# Substitutions in an antibody Fv against an IS5 family transposase from Halobacteria

Target, the IS5 family transposase: MASLRRLAWMCRNLAKQHVDDPDVPAAPDGADGYAQWTQIALILFRVELEKSLRETEDYLNEMPGVLAVFDLDEAPHYSSFCRWENEYRMRELRRLLRA

Starting Fv, numbered sequentially along each chain: VH: QVQLVQSGAEVKKPGASVKVSCKASGYTFTSRHIHWVRQAPGQGLEYMGWINPKSGDTNYAQKFQGRVTMTRDTSISTVYMEVRRLRSDDTAVYYCATGNSRLNVWGQGTLVTVSS VL: DIVMTQSPSSLSASVGDRVTITCRASQNVYKPVHWYQHEPGKAPKLLIYAADKLAGGVTSRFSGSGSGTDFTLTISTLQPEDFATYYCLQAFSDLFTFGGGTKVDIK

Structure prediction before any mutation:
């Protein structure tokens, strides 16, 4: 089993445990918006991979299995990562990865 | 509307090659992978692999490694799938399908018959 | 390689019956298992994705469940148009794998 897909599953679960609405579809408006759990899951995934924002987008698009774990058919554009990481308390999210 | 249109049926002899085209429309061609799936007569669906039209990167199922090549031409939104060294058990309907983590929209299928 | 073992390979049922088809993965595939309907002469059609999510435009008579290694597709009230072969697909690995298929015949 590839460790990246296992990591994606962990990030998904941590994100869903962290939010009030874990059952909201990952991309409810046809990829125009992403659920909060999806945003957090993808942030956690990028942080653990230690990849740049652009590298993370490219990585997700080359790995159908990882996208599938996030219930996505499309990786978000890297600028979305930038916006999300400015909106969240990154110390709190990083602690989820260590708990 | 998203649509995949494949090239027409082919009849080939053992040892030859076949190249099937799949033209995409109705979406940004480079935003989704193109997957190939075949079905031999009386058999189930068999996954062959994918191509990322943006990068040209490919990934082939083990059974087809070394015999299958997928390429694309982004200027005409078209993917090609070639099977070399054809055998009679390569007779099948070949489908292309678009999607990254699932096979959302499928082409109409291309029958390739390999017979002496 | 992840093997998807589908059962039964075929079944016959009456209109109105509840039909359950199962798929077992050779290793943990978590949740990305999709179900397809394939009618002869047509391209396959996505019914269920990510084990339990209904694809757009698909009747709610179809439902899915499962995670890990065991997955089910259920047709709550079989209709004449449900005559087809059904396939599970694991999309967890970088290369997908279909189950062997279940042919549903209506009697």
């Amino acid at each position: 089993m590839a460790s990246l897909r296992r990591l994606a599953w962990m990030c998904r679960n941590l994100a869903k445990q962290h939010v009030d609405d874990p059952d909201v579809p990952a991309a409810p408006d046809g990829a125009d918006g992403y659920a909060q759990w999806t945003q957090i899951a993808l942030i956690l995934f990028r942080v653990e991979l230690e990849k740049s924002l652009r590298e993370t987008e490219d990585y997700l698009n080359e790995m159908p299995g990882v996208l599938a774990v996030f219930d996505l058919d499309e990786a978000p554009h890297y600028s979305s990562f930038c916006r999300w990481e400015n909106e969240y308390r990154m110390r709190e999210l990083r602690r989820l990865l260590r708990a | 509307q998203v649509q995949l249109v494949q090239s027409g049926a082919e009849v080939k002899k053992p040892g030859a090659s076949v190249k099937v085209s799949c033209k995409a429309s109705g979406y940004t061609f480079t935003s989704r992978h193109i997957h190939w799936v075949r079905q031999a007569p009386g058999q189930g669906l068999e996954y062959m692999g994918w191509i990322n039209p943006k990068s040209g990167d490919t990934n082939y199922a083990q059974k087809f490694q070394g015999r299958v090549t997928m390429t694309r031409d982004t200027s005409i939104s078209t993917v090609y799938m070639e099977v070399r060294r054809l055998r009679s058990d390569d007779t099948a309907v070949y489908y292309c399908a678009t999607g990254n983590s699932r096979l959302n929209v499928w082409g109409q299928g291309t029958l390739v018959t390999v017979s002496s | 390689d992840i093997v998807m073992t589908q059962s039964p390979s075929s079944l016959s049922a009456s209109v109105g019956d509840r039909v359950t088809i199962t798929c077992r993965a050779s290793q943990n595939v978590y949740k990305p298992v999709h179900w397809y309907q394939h009618e002869p002469g047509k391209a396959p059609k996505l019914l269920i994705y990510a084990a339990d999510k209904l694809a757009g435009g698909v009747t709610s008579r179809f439902s899915g469940s499962g995670s890990g290694t065991d997955f089910t597709l259920t047709i709550s009230t079989l209709q004449p148009e449900d005559f087809a072969t059904y396939y599970c697909l694991q999309a967890f690995s970088d290369l997908f794998t279909f189950g062997g298929g279940t042919k549903v015949d209506i009697k």

All structures and effects on binding described here were computed by a prediction model, not measured in the laboratory.

## CDR-H2 and the CDR-L3 salt bridge

The first mutant was VH S55L + VL D94Y. In the starting design, VH S55 hydrogen-bonded to target E62, and VL D94 formed a salt bridge with target R5. As a result of the substitutions, predicted affinity fell sharply, and the starting design remained the parent. No reliable binding pose emerged. Leucine cannot supply the side-chain hydrogen bond and tyrosine lacks the negative charge, so either loss could have been responsible.

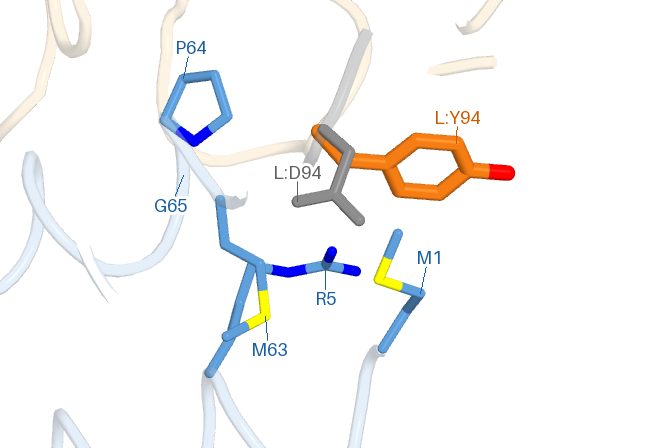
VL D94Y near target R5 and P64, with the old side chain gray, the new one orange and target residues blue. The close-ups each come from a single predicted structure, whose polar contacts are dashed; only those that persist from model to model count as bonds in the text.

## CDR-H3 and the VL aromatic residues

VH R102K + VL F92G changed two residues that hydrogen-bonded through their backbones, VH R102 to target D73 and VL F92 to target R5. The arginine also lay against target D73, and the phenylalanine against target R5 and V69. In terms of predicted binding, the mutant was a large step backward from the parent. Its placement was uncertain. Glycine removes side-chain packing and loosens a loop, a plausible cause, although the milder lysine substitution was never tested alone.

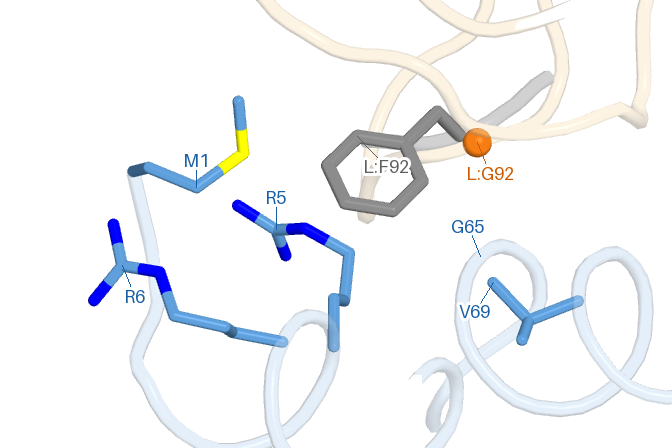
VL F92G, overlaid on the parent's pose, near target R5 and V69.

VL Y30Q + F92Q replaced the tyrosine resting on target W9 and the phenylalanine beside target R5 and V69. The pair was predicted to destabilize the complex severely, and it gave no dependable pose. Flexible, polar glutamine was probably a poor replacement for a packing ring at one or both sites.

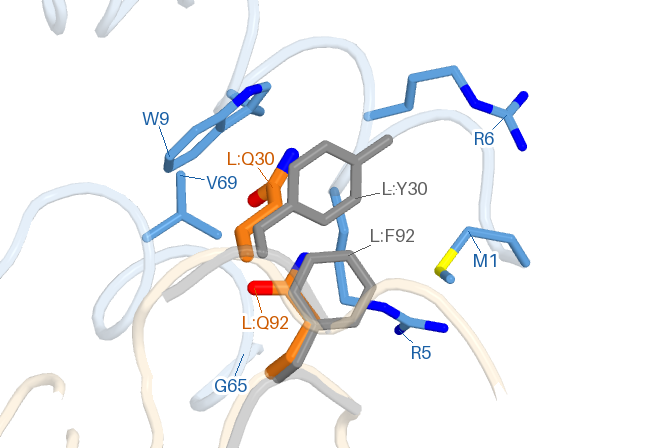
VL Y30Q + F92Q, overlaid on the parent's pose, with target R5, W9 and V69.

VH D57P + VL F96L removed an aspartate close to the similarly charged target E62, together with a ring that contacted target P64. Computed affinity dropped steeply as a result, and the binding mode was unresolved. Any relief of charge repulsion may have been outweighed by proline constraining the CDR-H2 backbone or by the altered shape at VL 96.

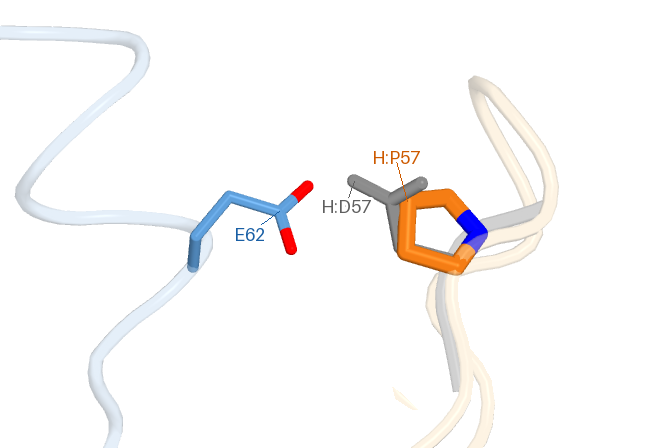
VH D57P, superimposed on the parent's pose, beside target E62.

## CDR-L3 at target R5

VL D94S changed only the salt-bridge partner of target R5. For modelled binding, this was a step back from the parent. The mutant could not be placed reliably. Serine is polar but shorter and uncharged, which suggested that a carboxylate within reach of the arginine mattered.

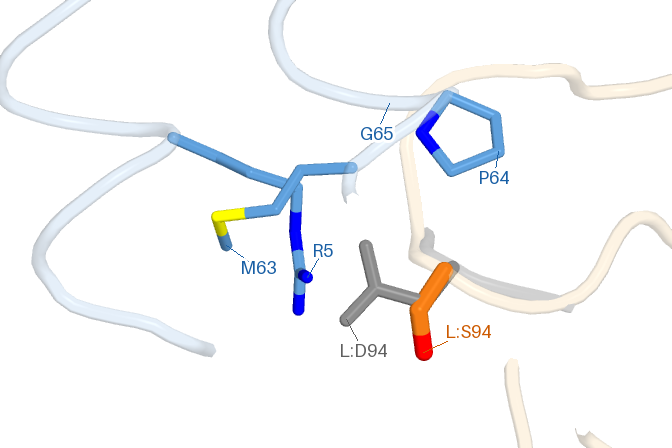
VL D94S, overlaid on the parent's pose, near target R5 and P64.

VL F92L exchanged the ring lying against target R5 and V69 for a branched aliphatic side chain. The substitution stabilized the predicted complex, and this mutant became the parent. VL L92 kept the backbone hydrogen bond and the packing with target R5, but lost the contact with target V69. An aromatic ring thus appeared unnecessary, and a smaller hydrophobic group may have fitted better along the arginine's nonpolar stem.

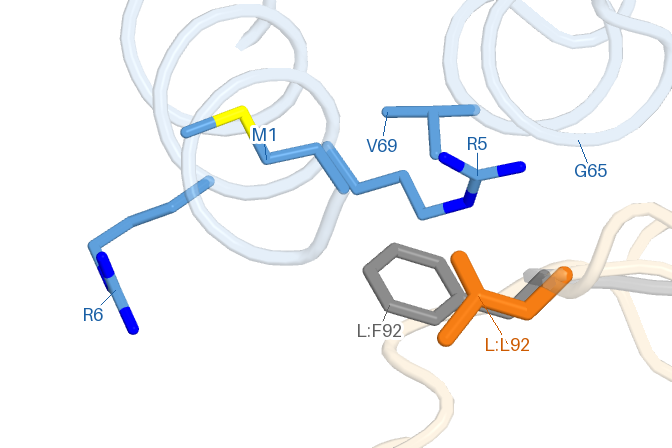
VL F92L with target R5, G65 and V69.

## CDR-H3 and the neighbouring VL loops

In VH S101H + VL K53R, the lysine had only grazed target D71. The serine had been closely engaged, fitting against target L67 and A68 and hydrogen-bonding to target D73 and the backbone of target L72. With these substitutions, expected affinity decreased greatly. No trustworthy pose remained. A bulky imidazole probably could not occupy the serine's niche, though a contribution from VL K53R was not excluded.

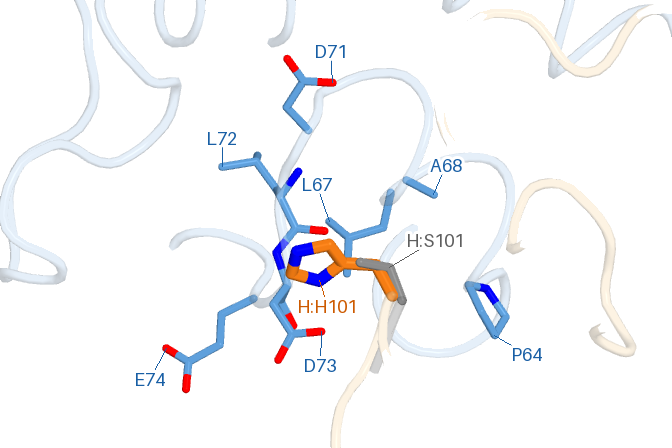
VH S101H, superimposed on the parent's pose, among target L67, A68, L72 and D73.

VL Y30N replaced a ring that, in this parent, touched target R5 and W9. In predicted binding, it was a major setback relative to the parent. The model settled on no convincing pose. As a single substitution, it implicated the tyrosine directly: a short amide probably could not match its broad contact with the target's tryptophan and arginine.

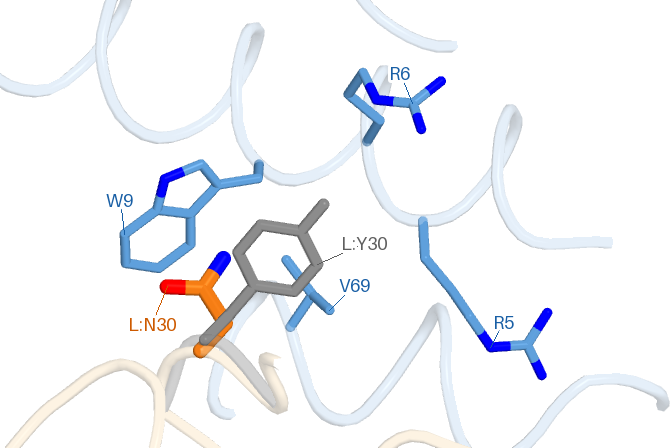
VL Y30N, overlaid on the parent's pose, with target R5 and W9.

VH L103G removed a side chain that had no consistent contact with the target. It strongly destabilized the modelled complex, leaving the pose undetermined. Target contacts did not explain this. The leucine may have supported the shape of CDR-H3, whose residues on either side engaged target D73.

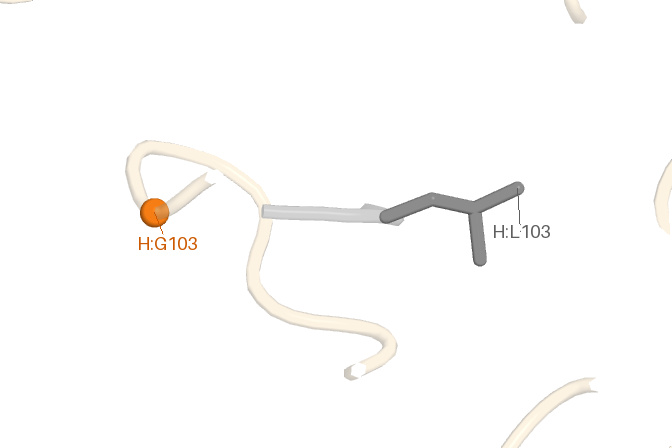
VH L103G, overlaid on the parent's pose, with no target residue close enough to be drawn.

## The VL framework, CDR-L1 and CDR-L3

VL Y49F + F96M altered a framework tyrosine that brushed target D71 and the phenylalanine that rested on target P64. Predicted affinity increased as a result, and both substitutions joined VL F92L in the parent. VL F49 still only brushed target D71, and VL M96 made no persistent target contact, but VH R102 gained a hydrogen bond to the backbone of target D71. The benefit may have come indirectly, from a small adjustment of the loops, and could not be assigned to either substitution.

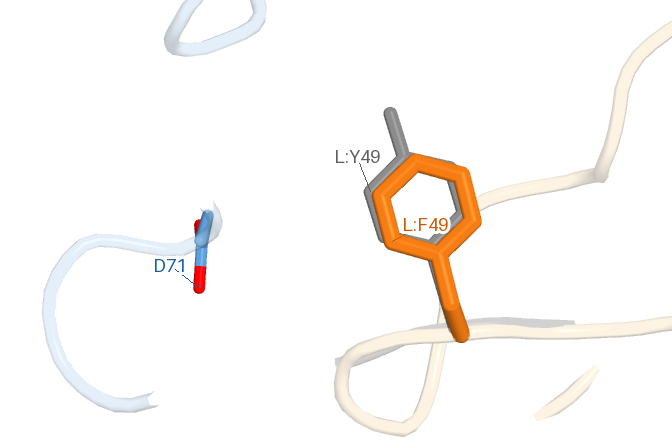
VL Y49F beside target D71.

VL Y30W + D94G replaced the tyrosine on target W9 and the aspartate that paired with target R5 and also touched target M1. In terms of computed binding, the mutant fell behind the parent. VL W30 spread across target R5, R6, W9 and V69, and VH N100 gained contact with target L67, but VL G94 scarcely reached target R5. Loss of the salt bridge was a likely cause, consistent with VL D94S, while the tryptophan's own effect remained unknown.

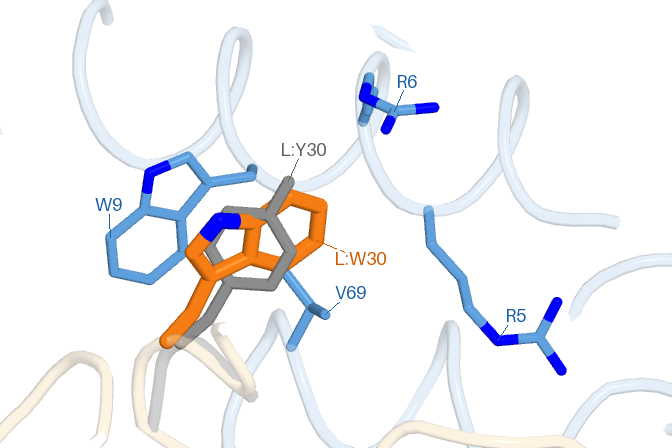
VL Y30W with target R5, R6, W9 and V69.

## CDR-H1 and CDR-H2 at target N61 and E62

Before VH H33N + N52R, the histidine hydrogen-bonded to the backbone of target N61 and lay against target P64, while the asparagine hydrogen-bonded to target E62. The two substitutions together were predicted to stabilize the complex and were carried forward. VH N33 made only marginal contact with target P64, whereas VH R52 lay along target E62 and hydrogen-bonded to its backbone. The close approach of VH D57 to target E62 disappeared, as did the bond from VH R102 to target D71. A long, positive side chain plausibly suited this acidic patch, although no salt bridge was seen.

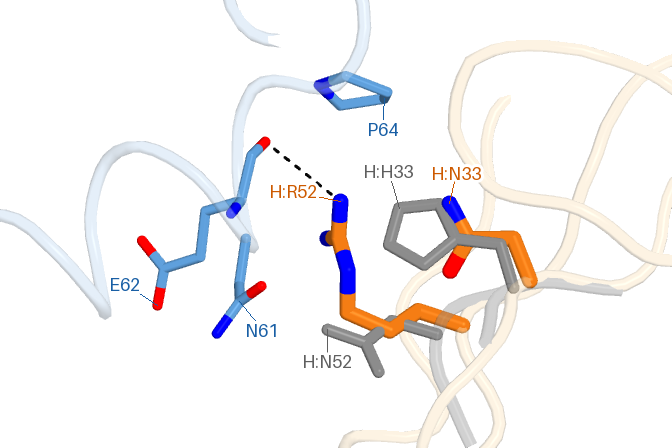
VH H33N + N52R with target N61, E62 and P64.

VH R52N then reverted the arginine on target E62 while keeping VH N33. As a result, modelled affinity fell far below the parent's. The pose shifted, and VH N52 had no lasting contact with the target. The arginine therefore appeared important in this background. Asparagine may have sufficed earlier because VH H33 also held this side of the interface.

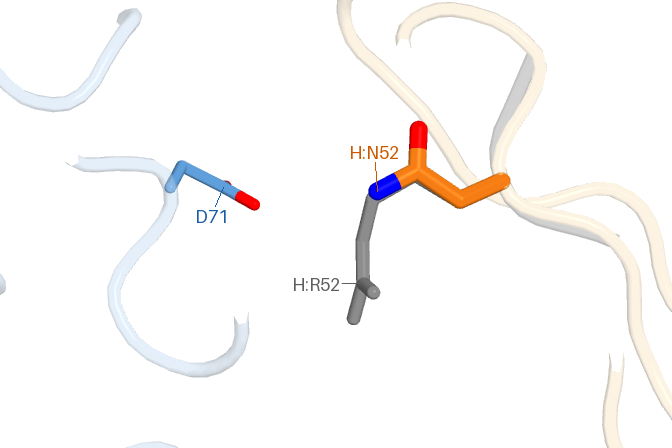
VH R52N near target D71, with the parent overlaid on the new pose.

## CDR-L1 at target A68 and V69

VH R52D + VL P32L reversed the charge facing target E62 and replaced the proline nestled against target A68 and V69. For predicted binding, this was a large step down from the parent. The Fv adopted a different pose, with VH D52 near the similarly charged target D71 and VL L32 against target N13 and L14. Repulsion from the acidic patch, loss of the proline's compact fit, or both may have disfavoured the original arrangement.

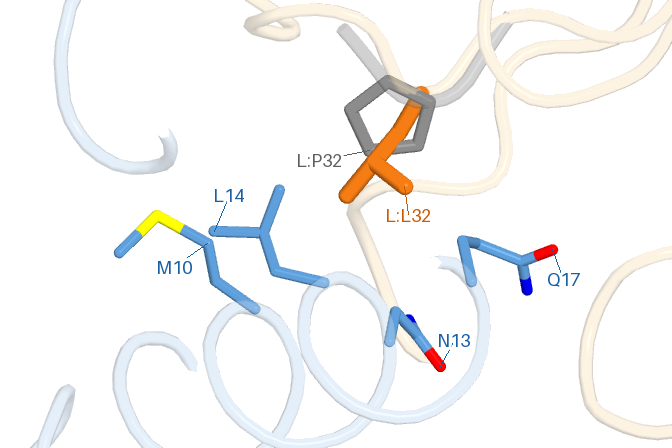
VL P32L near target N13 and L14, with the parent overlaid on the new pose.

VL Y30T + P32W changed the tyrosine on target R5 and W9 along with the proline on target A68 and V69. The combination greatly destabilized the computed complex, and no credible pose was found. Threonine probably gave up the ring's packing, and tryptophan may have been too large for the proline's site, but the effects were not separated.

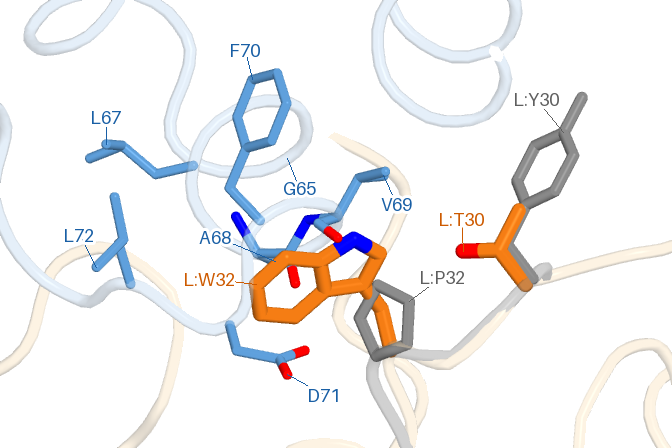
VL Y30T + P32W, superimposed on the parent's pose, near target A68 and V69.

## The whole interface

The best design carried VH H33N + N52R and VL Y49F + F92L + F96M. It was predicted to bind far better than the starting Fv, with a confidently modelled interface.

Its sequence: VH: QVQLVQSGAEVKKPGASVKVSCKASGYTFTSRNIHWVRQAPGQGLEYMGWIRPKSGDTNYAQKFQGRVTMTRDTSISTVYMEVRRLRSDDTAVYYCATGNSRLNVWGQGTLVTVSS VL: DIVMTQSPSSLSASVGDRVTITCRASQNVYKPVHWYQHEPGKAPKLLIFAADKLAGGVTSRFSGSGSGTDFTLTISTLQPEDFATYYCLQALSDLMTFGGGTKVDIK

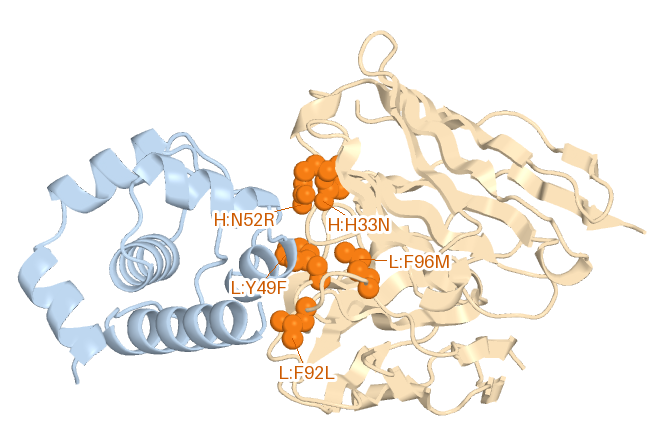
The whole final complex, with the target pale blue, the Fv pale orange and side chains that differ from the start as orange spheres.

The predictions favoured a binder that surrounded target D73 with hydrogen bonds from VH N100, S101, R102 and N104. A small polar residue appeared to suit VH 101, with leucine retained at VH 103 despite its lack of steady target contact. Opposite target E62, they favoured arginine at VH 52, at least alongside VH N33.

Along the target's helices, the preferred residues were an aromatic at VL 30 against target R5 and W9, a compact proline at VL 32 against target A68 and V69, and a medium-sized hydrophobic residue at VL 92 with an aspartate at VL 94, both on target R5. VL K31 and A50 added packing with target W9 and D71, respectively.

The predictions argued against removing the VL 30 ring, the VL 94 charge or the VH 103 side chain. On the weaker evidence of paired substitutions, they also disfavoured bulk at VH 101 or VL 32, an acidic residue at VH 52, and glycine or glutamine at VL 92.